The target is an N6 adenine-specific DNA methyltransferase of the N12 class from Lauvirus lau218, possibly just one domain of it: MSNTNRTLEPKTRKNNIVFTPPKLANFIAEIIEHKKYKTILDPAIGAGHLIEPYKKDKYILGGDKYDIGGGADEFILNDIDAQEFNFSVEPDVIIMNPPFNGASGRRLFPEVFLKKIFDRYGYDKPVIMITGDNFLNNTRLSSKRRSWIKEKNIQITSIITLPLDVFEGVQFNTQVLFFNIDGIKPHYMY

The starting design is a 66-residue minibinder: MEKKKKWIAIKYSNGSFAIFDYFVADQDELKEAIDKSKEKAAEKYPDEKDSTVVLSNQPLKEESLR

Folding the sequences together gives this model.
């Protein structure tokens, strides 16, 4: 039997984790309210700020390499490279704010997360991702990502333009990308 | 489908937790294992309410749950 009530390691909010402002999380939730999604996955759940609007009445699936109390109903503690998404149910939508920085080497975390999600759940899966504008624009790798999106017939169905100061410590433009979610405006200004 | 070992922890907001393991073949068996784990954890911590189910394909270490 387990004989200890030790707590998890102290949580940190400065360990390359970018927290989603509550107003932005609510803005996203209002856009998709009419879709009536029931189960939501955040594979980089952190403290759960992005999925806070859904916690009262939705089933929350979470993943992260750290467990800092994101409030998921099911949580898988794992690094994204080893993540298999072995949840008891399939999410209706994935909503995530992956780390903005690159993974070790030449990988970009938003790309790593997005590819694993689509490989696991299909290339028509509804996904909402917060990322830097360098994901789709202004770099040679962003051109490859656009080509991959076209090749896989992934639909970018909406974009939210975010002001520069929306995230503390972020010095580049960010956006919210909506994949495979129709019935919403093609663009929003936050 | 072959059965694979899964580690399941039930963790409460006050830091209390219980760890279980099962061999499961599919999502139906995983759901049953989760339900069983919740029941056993509730027997151990009858005054606790809200819990998080922690799933792992690797052994769960107590320090990861603290």
């Amino acid at each position: 039997m387990s004989n200890t009530n030790r707590t998890l390691e102290p949580k940190t909010r400065k360990n390359n984790i970018v927290f989603t402002p509550p107003k932005l999380a609510n803005f996203i939730a209002e856009i998709i309210e009419h879709k009536k999604y029931k189960t939501i996955l955040d594979p980089a759940i952190g403290a759960g700020h992005l999925i806070e609007p859904y916690k009262k009445d939705k089933y929350i699936l979470g993943g992260d390499k750290y467990d800092i109390g994101g409030g998921a109903d099911e949580f898988i503690l794992n690094d994204i490279d080893a993540q298999e998404f072995n949840f008891s149910v399939e999410p209706d939508v994935i909503i995530m704010n992956p780390p903005f920085n690159g993974a070790s080497g030449r990988r970009l975390f938003p790309e790593v997360f997005l590819k694993k999600i689509f490989d696991r759940y299909g290339y028509d899966k509804p996904v909402i991702m917060i990322t830097g504008d360098n994901f789709l624009n202004n770099t040679r790798l962003s051109s490859k990502r656009r080509s991959w999106i076209k090749e896989k017939n992934i639909q970018i169905t909406s974009i939210i333009t975010l002001p520069l100061d929306v995230f503390e410590g972020v010095q580049f433009n960010t956006q919210v990308l909506f994949f495979n979610i129709d019935g919403i405006k093609p663009h929003y200004m936050y | 489908m072959e059965k694979k070992k899964k580690w399941i922890a039930i963790k409460y907001s006050n830091g209390s937790f219980a760890i279980f393991d099962y061999f499961v073949a599919d999502q139906d068996e995983l759901k049953e294992a989760i339900d069983k784990s919740k029941e056993k954890a509730a027997e151990k911590y009858p005054d606790e309410k809200d819990s998080t189910v922690v799933l792992s394909n690797q052994p769960l270490k107590e320090e990861s749950l603290r």

The site is the target's strand from E74 to L77, together with loop residues D67, A72, D73, E84 and N86 through E90. The binder's third strand pairs with that target strand, while its helix reaches F87 and S88. All structures and binding effects here are computed predictions; none has been measured.

Round 1. The binder's K11, in its first strand, forms a salt bridge with target D67. Its L55, in the third strand, makes backbone hydrogen bonds with F75 and rests against I76. Would K11F with L55A make the binder better?

Result: Probably not; it looks worse, and the model cannot place it reliably. Losing the charge pair, shrinking the leucine, or both could be responsible.

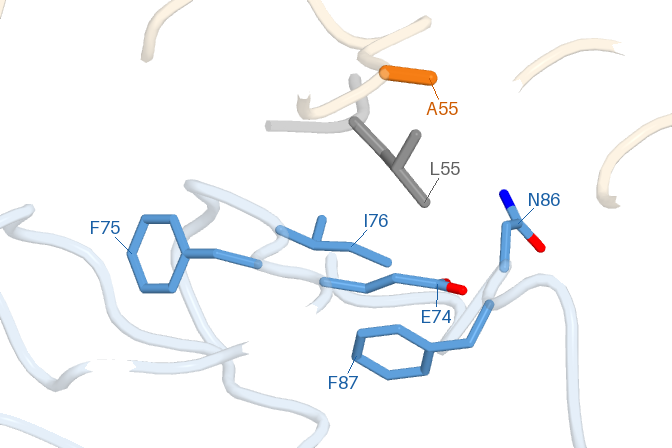
L55A on the earlier pose near target F75 and I76, with the old side chain gray, the new one orange and the target blue. Dashes in these pictures mark polar contacts in a single prediction; the text counts only contacts that most of the models share.

Round 2. The binder's V54 lies against target F75, helix residue K31 grazes S88, and loop residue E62 grazes T4. Do K31I, V54Q and E62D together reduce predicted affinity?

Result: Yes, they reduce it, leaving no dependable pose. Polar glutamine may suit the phenylalanine ring less well than valine, but the three effects cannot be separated.

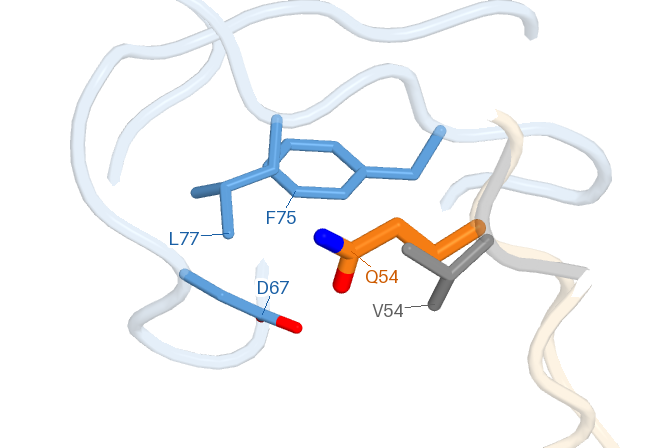
V54Q on the earlier pose, with target D67, F75 and L77.

Round 3. The binder's helix residue L30 brushes target N86 to S88, strand residue T52 hydrogen-bonds to the A72 backbone, and terminal R66 lies against T4, R6 and T7. With L30Q, T52L and R66L, would the complex be more or less stable?

Result: Less stable, by prediction, and its arrangement is uncertain. Leucine lacks threonine's hydroxyl, so a lost bond to A72 is one possible cause.

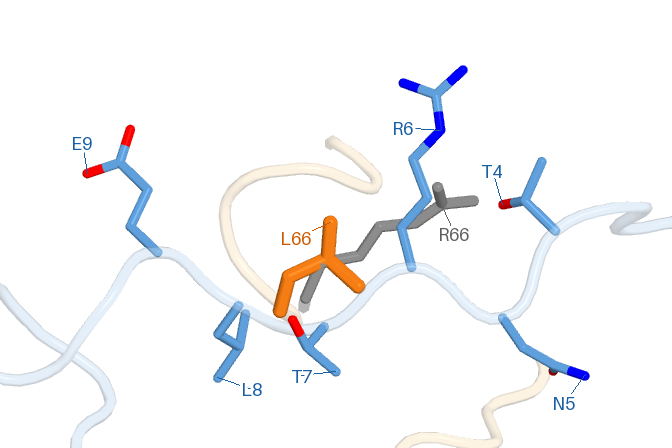
R66L on the earlier pose, beside target T4 through E9.

Round 4. Does K11F alone, replacing the binder lysine paired with target D67, tend to improve or spoil binding?

Result: It is predicted to spoil it, and no clear pose emerges. Phenylalanine cannot pair with aspartate, which suggests the salt bridge helps anchor the binder.

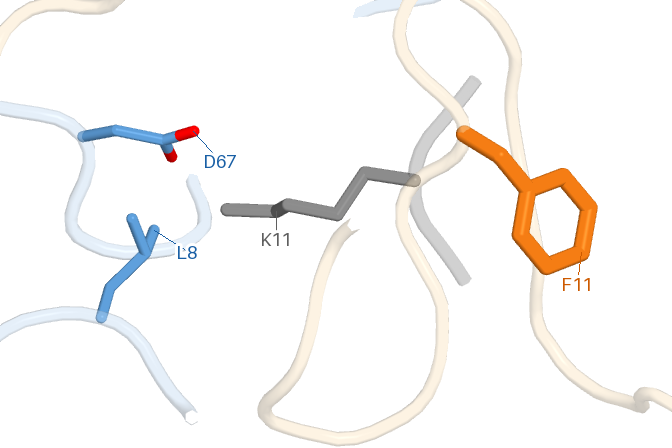
K11F on the earlier pose, with target L8 and D67.

Round 5. In the binder's second strand, G15 has no lasting target contact and F17 skims T4. Helix residue I34 skims E74 and S88. Would G15Y, F17Y and I34D make the binder better?

Result: Probably not; it looks worse, with no trustworthy placement. Aspartate might be repelled by E74, or the substitutions might disturb the binder's own fold.

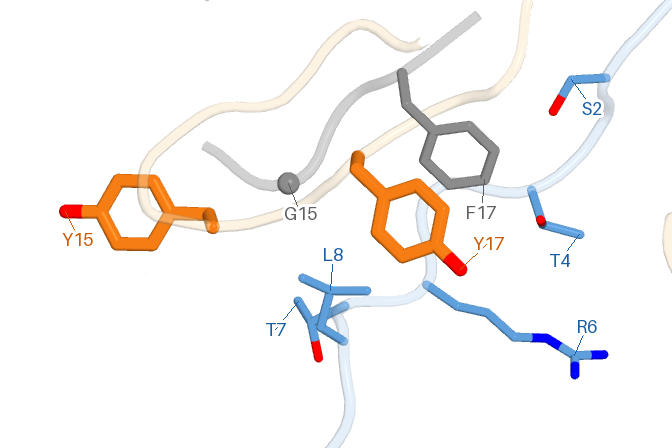
F17Y and G15Y on the earlier pose, near target T4, R6 and T7.

Round 6. The binder's helix residue K44 makes no consistent contact with the target. Does K44T reduce predicted affinity?

Result: No, it raises it, and this becomes the best design so far. T44 makes no consistent contact either, but the binder shifts: L55 gains packing against target F87, while V54 loses it against F75. The benefit appears to be indirect.

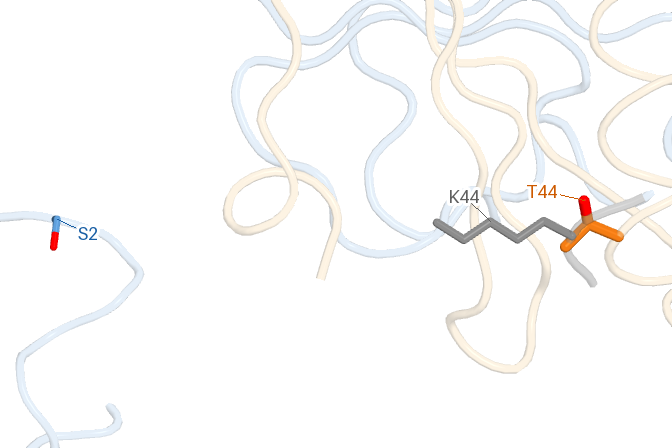
K44T, with target S2.

Round 7. The binder's K31 only grazes target S88. If K31E went in, would the complex be more or less stable?

Result: Much less stable, the prediction says, with no reliable pose. The site is rich in acidic residues, including E74 and E90, so a positive charge here may matter more than the faint contact suggests.

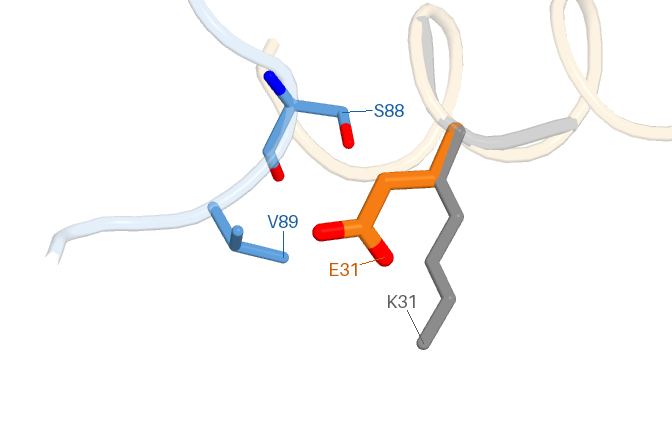
K31E on the earlier pose, with target S88 and V89.

Round 8. The binder's L55 now nestles against target E74, I76 and F87, besides its backbone bonds to F75. Does L55F tend to improve or spoil binding?

Result: It is expected to spoil it. The backbone bonds survive, but the binder takes a different pose, with F55 against I68 and F75. The ring probably fits poorly in the space leucine fills.

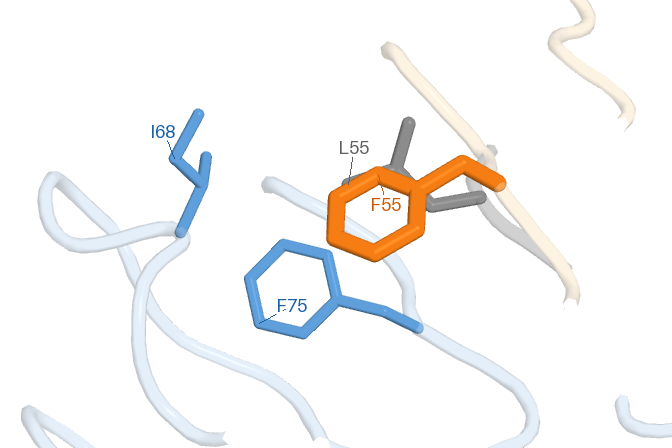
L55F with target I68 and F75, the old binder laid onto the new pose.

Round 9. The binder's V53 makes backbone hydrogen bonds with target D73 and F75 and leans on E74. Would V53H make the binder better?

Result: Probably not; it looks far worse and cannot be docked with confidence. Histidine can make the same backbone bonds, but it is bulkier and less inclined to form a strand, so it may disrupt the pairing.

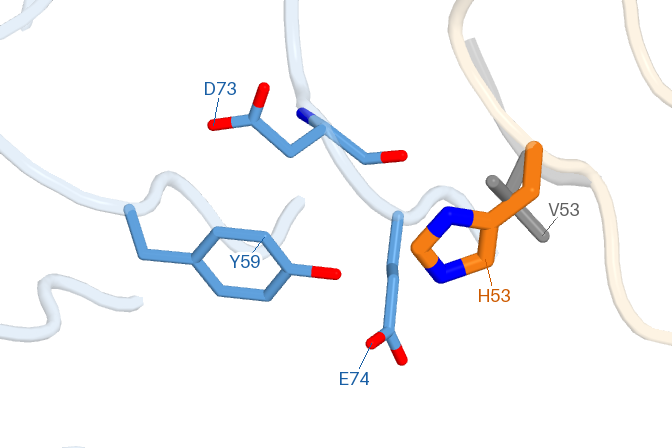
V53H on the earlier pose, with target Y59, D73 and E74.

Round 10. Two binder loop serines change: S51, which brushes target A72, and S64, which has no lasting contact. Do S51V and S64D reduce predicted affinity?

Result: No, they raise it, and both join K44T in the best design so far. V51 lightly touches A72 and D73, D64 lightly touches L77, and a shift in pose lets binder Q27 hydrogen-bond to E90. That bond may explain the gain, though neither substitution can be credited alone.

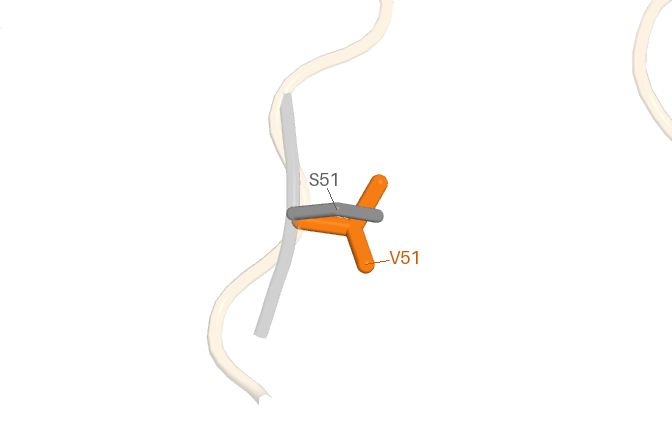
S51V, with the old binder laid onto the new pose.

Round 11. The binder's loop residues N14 and Y45 and second-strand F20 have no steady hold on the target. With N14E, F20A and Y45K, would the complex be more or less stable?

Result: Much less stable, as modelled. The new residues have no steady hold either, and the pose shifts. Binder Q27 loses its bond to target E90, although K31 gains contact with S88, K38 with Y59 and V54 with F75. Removing two aromatic side chains may weaken the binder's fold.

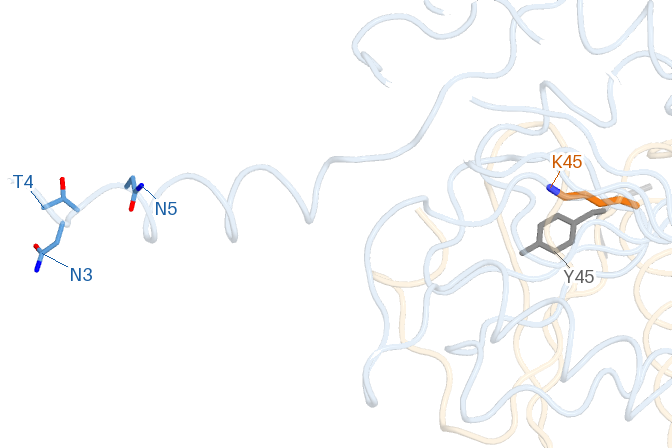
Y45K, with target N3, T4 and N5.

Round 12. The binder's K11 pairs with target D67, while F20 and loop residue E63 make no regular contact. Do K11A, F20Y and E63D tend to improve or spoil binding?

Result: They are predicted to spoil it badly, leaving the pose unresolved. The missing salt bridge is the likeliest cause, given round 4.

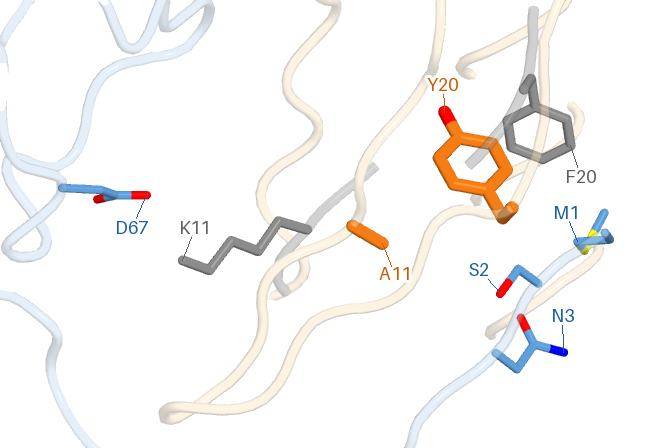
K11A and F20Y on the earlier pose, with target M1 to N3 and D67.

Round 13. The binder's helix residue E43 has no persistent target contact. Would E43K make the binder better?

Result: Probably not; it looks about the same, and it is not kept. The pose shifts, but K43 also finds no persistent partner, which may be why reversing the charge matters little.

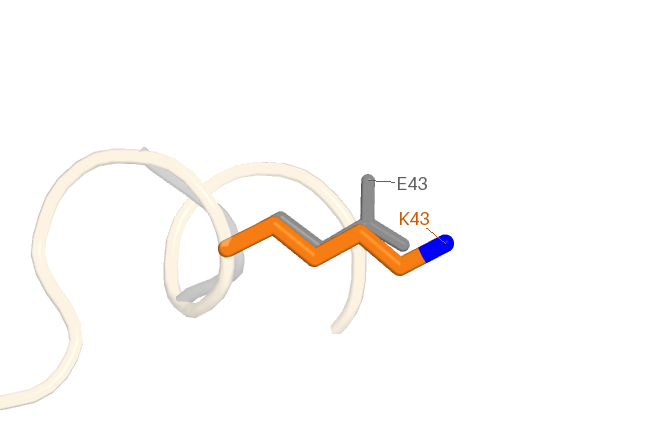
E43K, with the old binder laid onto the new pose.

Round 14. The binder's K11 pairs with target D67, L55 sits against E74 and F87 while bonding to the F75 backbone, and R66 now has no steady contact. Do K11I, L55M and R66F reduce predicted affinity?

Result: Yes, sharply, and no convincing pose remains. The salt bridge is again removed, so methionine's own effect is unknown.

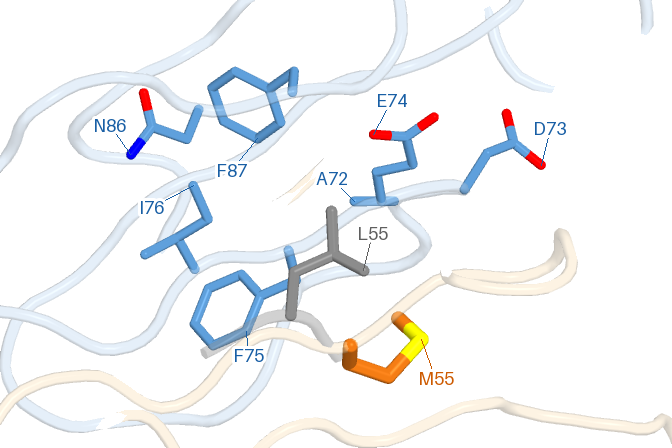
L55M, with target E74, F75, I76 and F87.

Round 15. The binder's helix residue Q27 hydrogen-bonds to target E90 and the F87 backbone and lies against S88 and V89. E62 has no lasting contact. With Q27W and E62Y, would the complex be more or less stable?

Result: Predicted to be far less stable, with the binder's position in doubt. Bulky tryptophan probably cannot reproduce the two bonds made by glutamine, though E62Y may contribute.

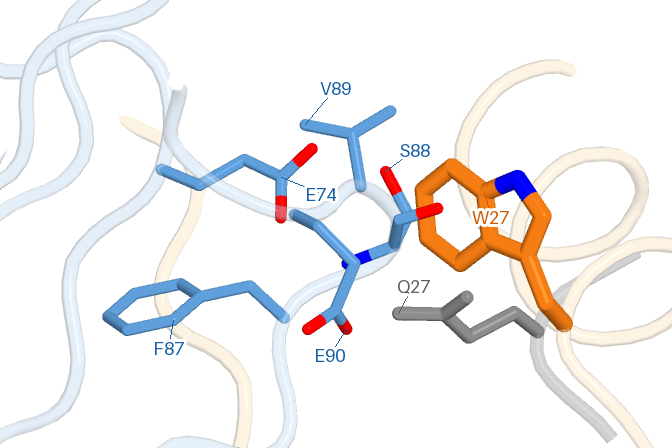
Q27W on the earlier pose, with target F87 through E90.

Round 16. The binder's L30 rests on target S88, K31 grazes it, and T52 bonds to the A72 backbone. Do L30Y, K31V and T52P tend to improve or spoil binding?

Result: They are expected to spoil it severely, with no settled pose. Proline lacks both a hydroxyl and a backbone NH and could distort the pairing strand. The larger residue at 30 and lost charge at 31 are also suspects.

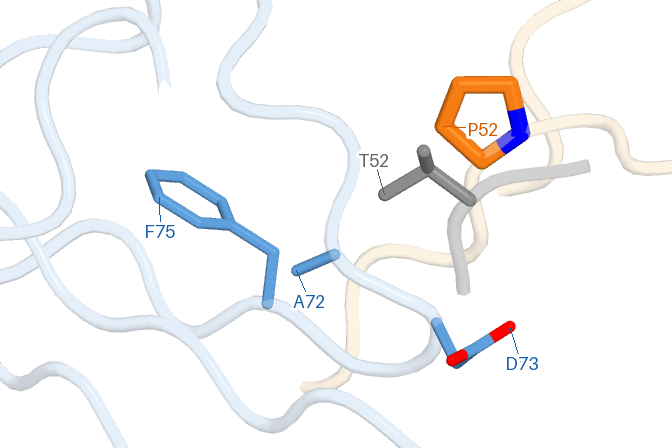
T52P on the earlier pose, with target A72, D73 and F75.

Round 17. The binder's loop residue N57 hydrogen-bonds to target E84, while second-strand F23 and helix residue E43 have no regular contact. Would F23E, E43K and N57D make the binder better?

Result: Probably, yes, and all three are kept. E23 and K43 still have no regular contact, and D57 trades the hydrogen bond for a negative charge near E84, which would normally repel. The contacts do not explain this gain.

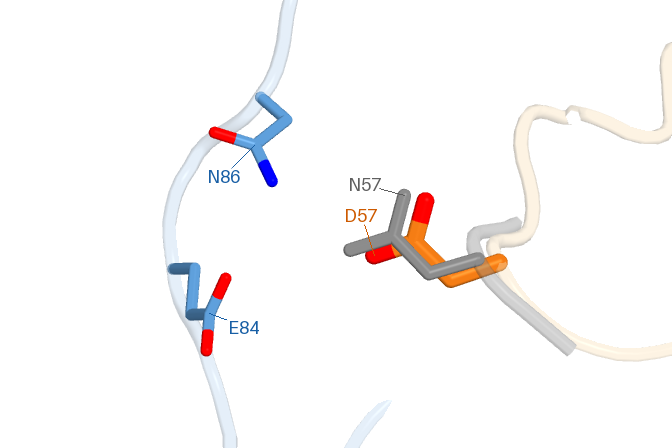
N57D, with target E84 and N86.

The best design overall carries F23E, E43K, K44T, S51V, N57D and S64D. It has a confidently modelled interface and is predicted to bind far better than the start: MEKKKKWIAIKYSNGSFAIFDYEVADQDELKEAIDKSKEKAAKTYPDEKDVTVVLSDQPLKEEDLR

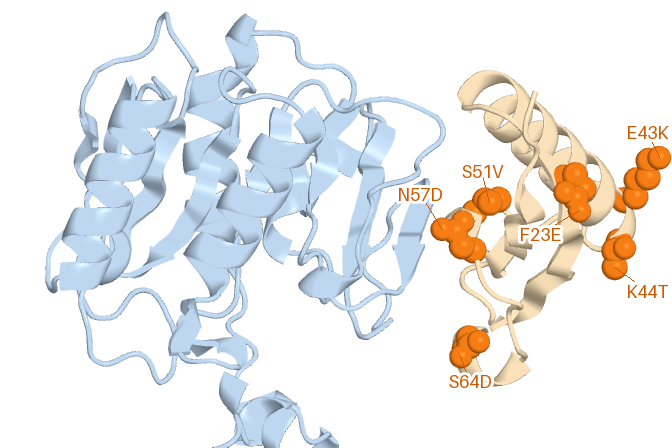
The final complex, with the target pale blue, the binder pale orange and the changed side chains as orange spheres.

Against this target, the predictions favor a binder strand that pairs with D73 and F75. Its valine at 53 and leucine at 55 supply modestly sized hydrophobic side chains against target E74 and, for the leucine, F87. Binder position 11 appears to need a positive charge for D67, and lysine is preferred to glutamate at 31, beside S88. With less direct evidence, the predictions also favor keeping the binder's T52 for the A72 backbone, Q27 for E90 and the F87 backbone, and L30 against F87 and S88.

They argue against rings at binder positions 53 and 55, an acid at 31, and removing the charge at 11. The predicted gains come from substitutions at the edge of the interface or away from it, with these central residues left intact.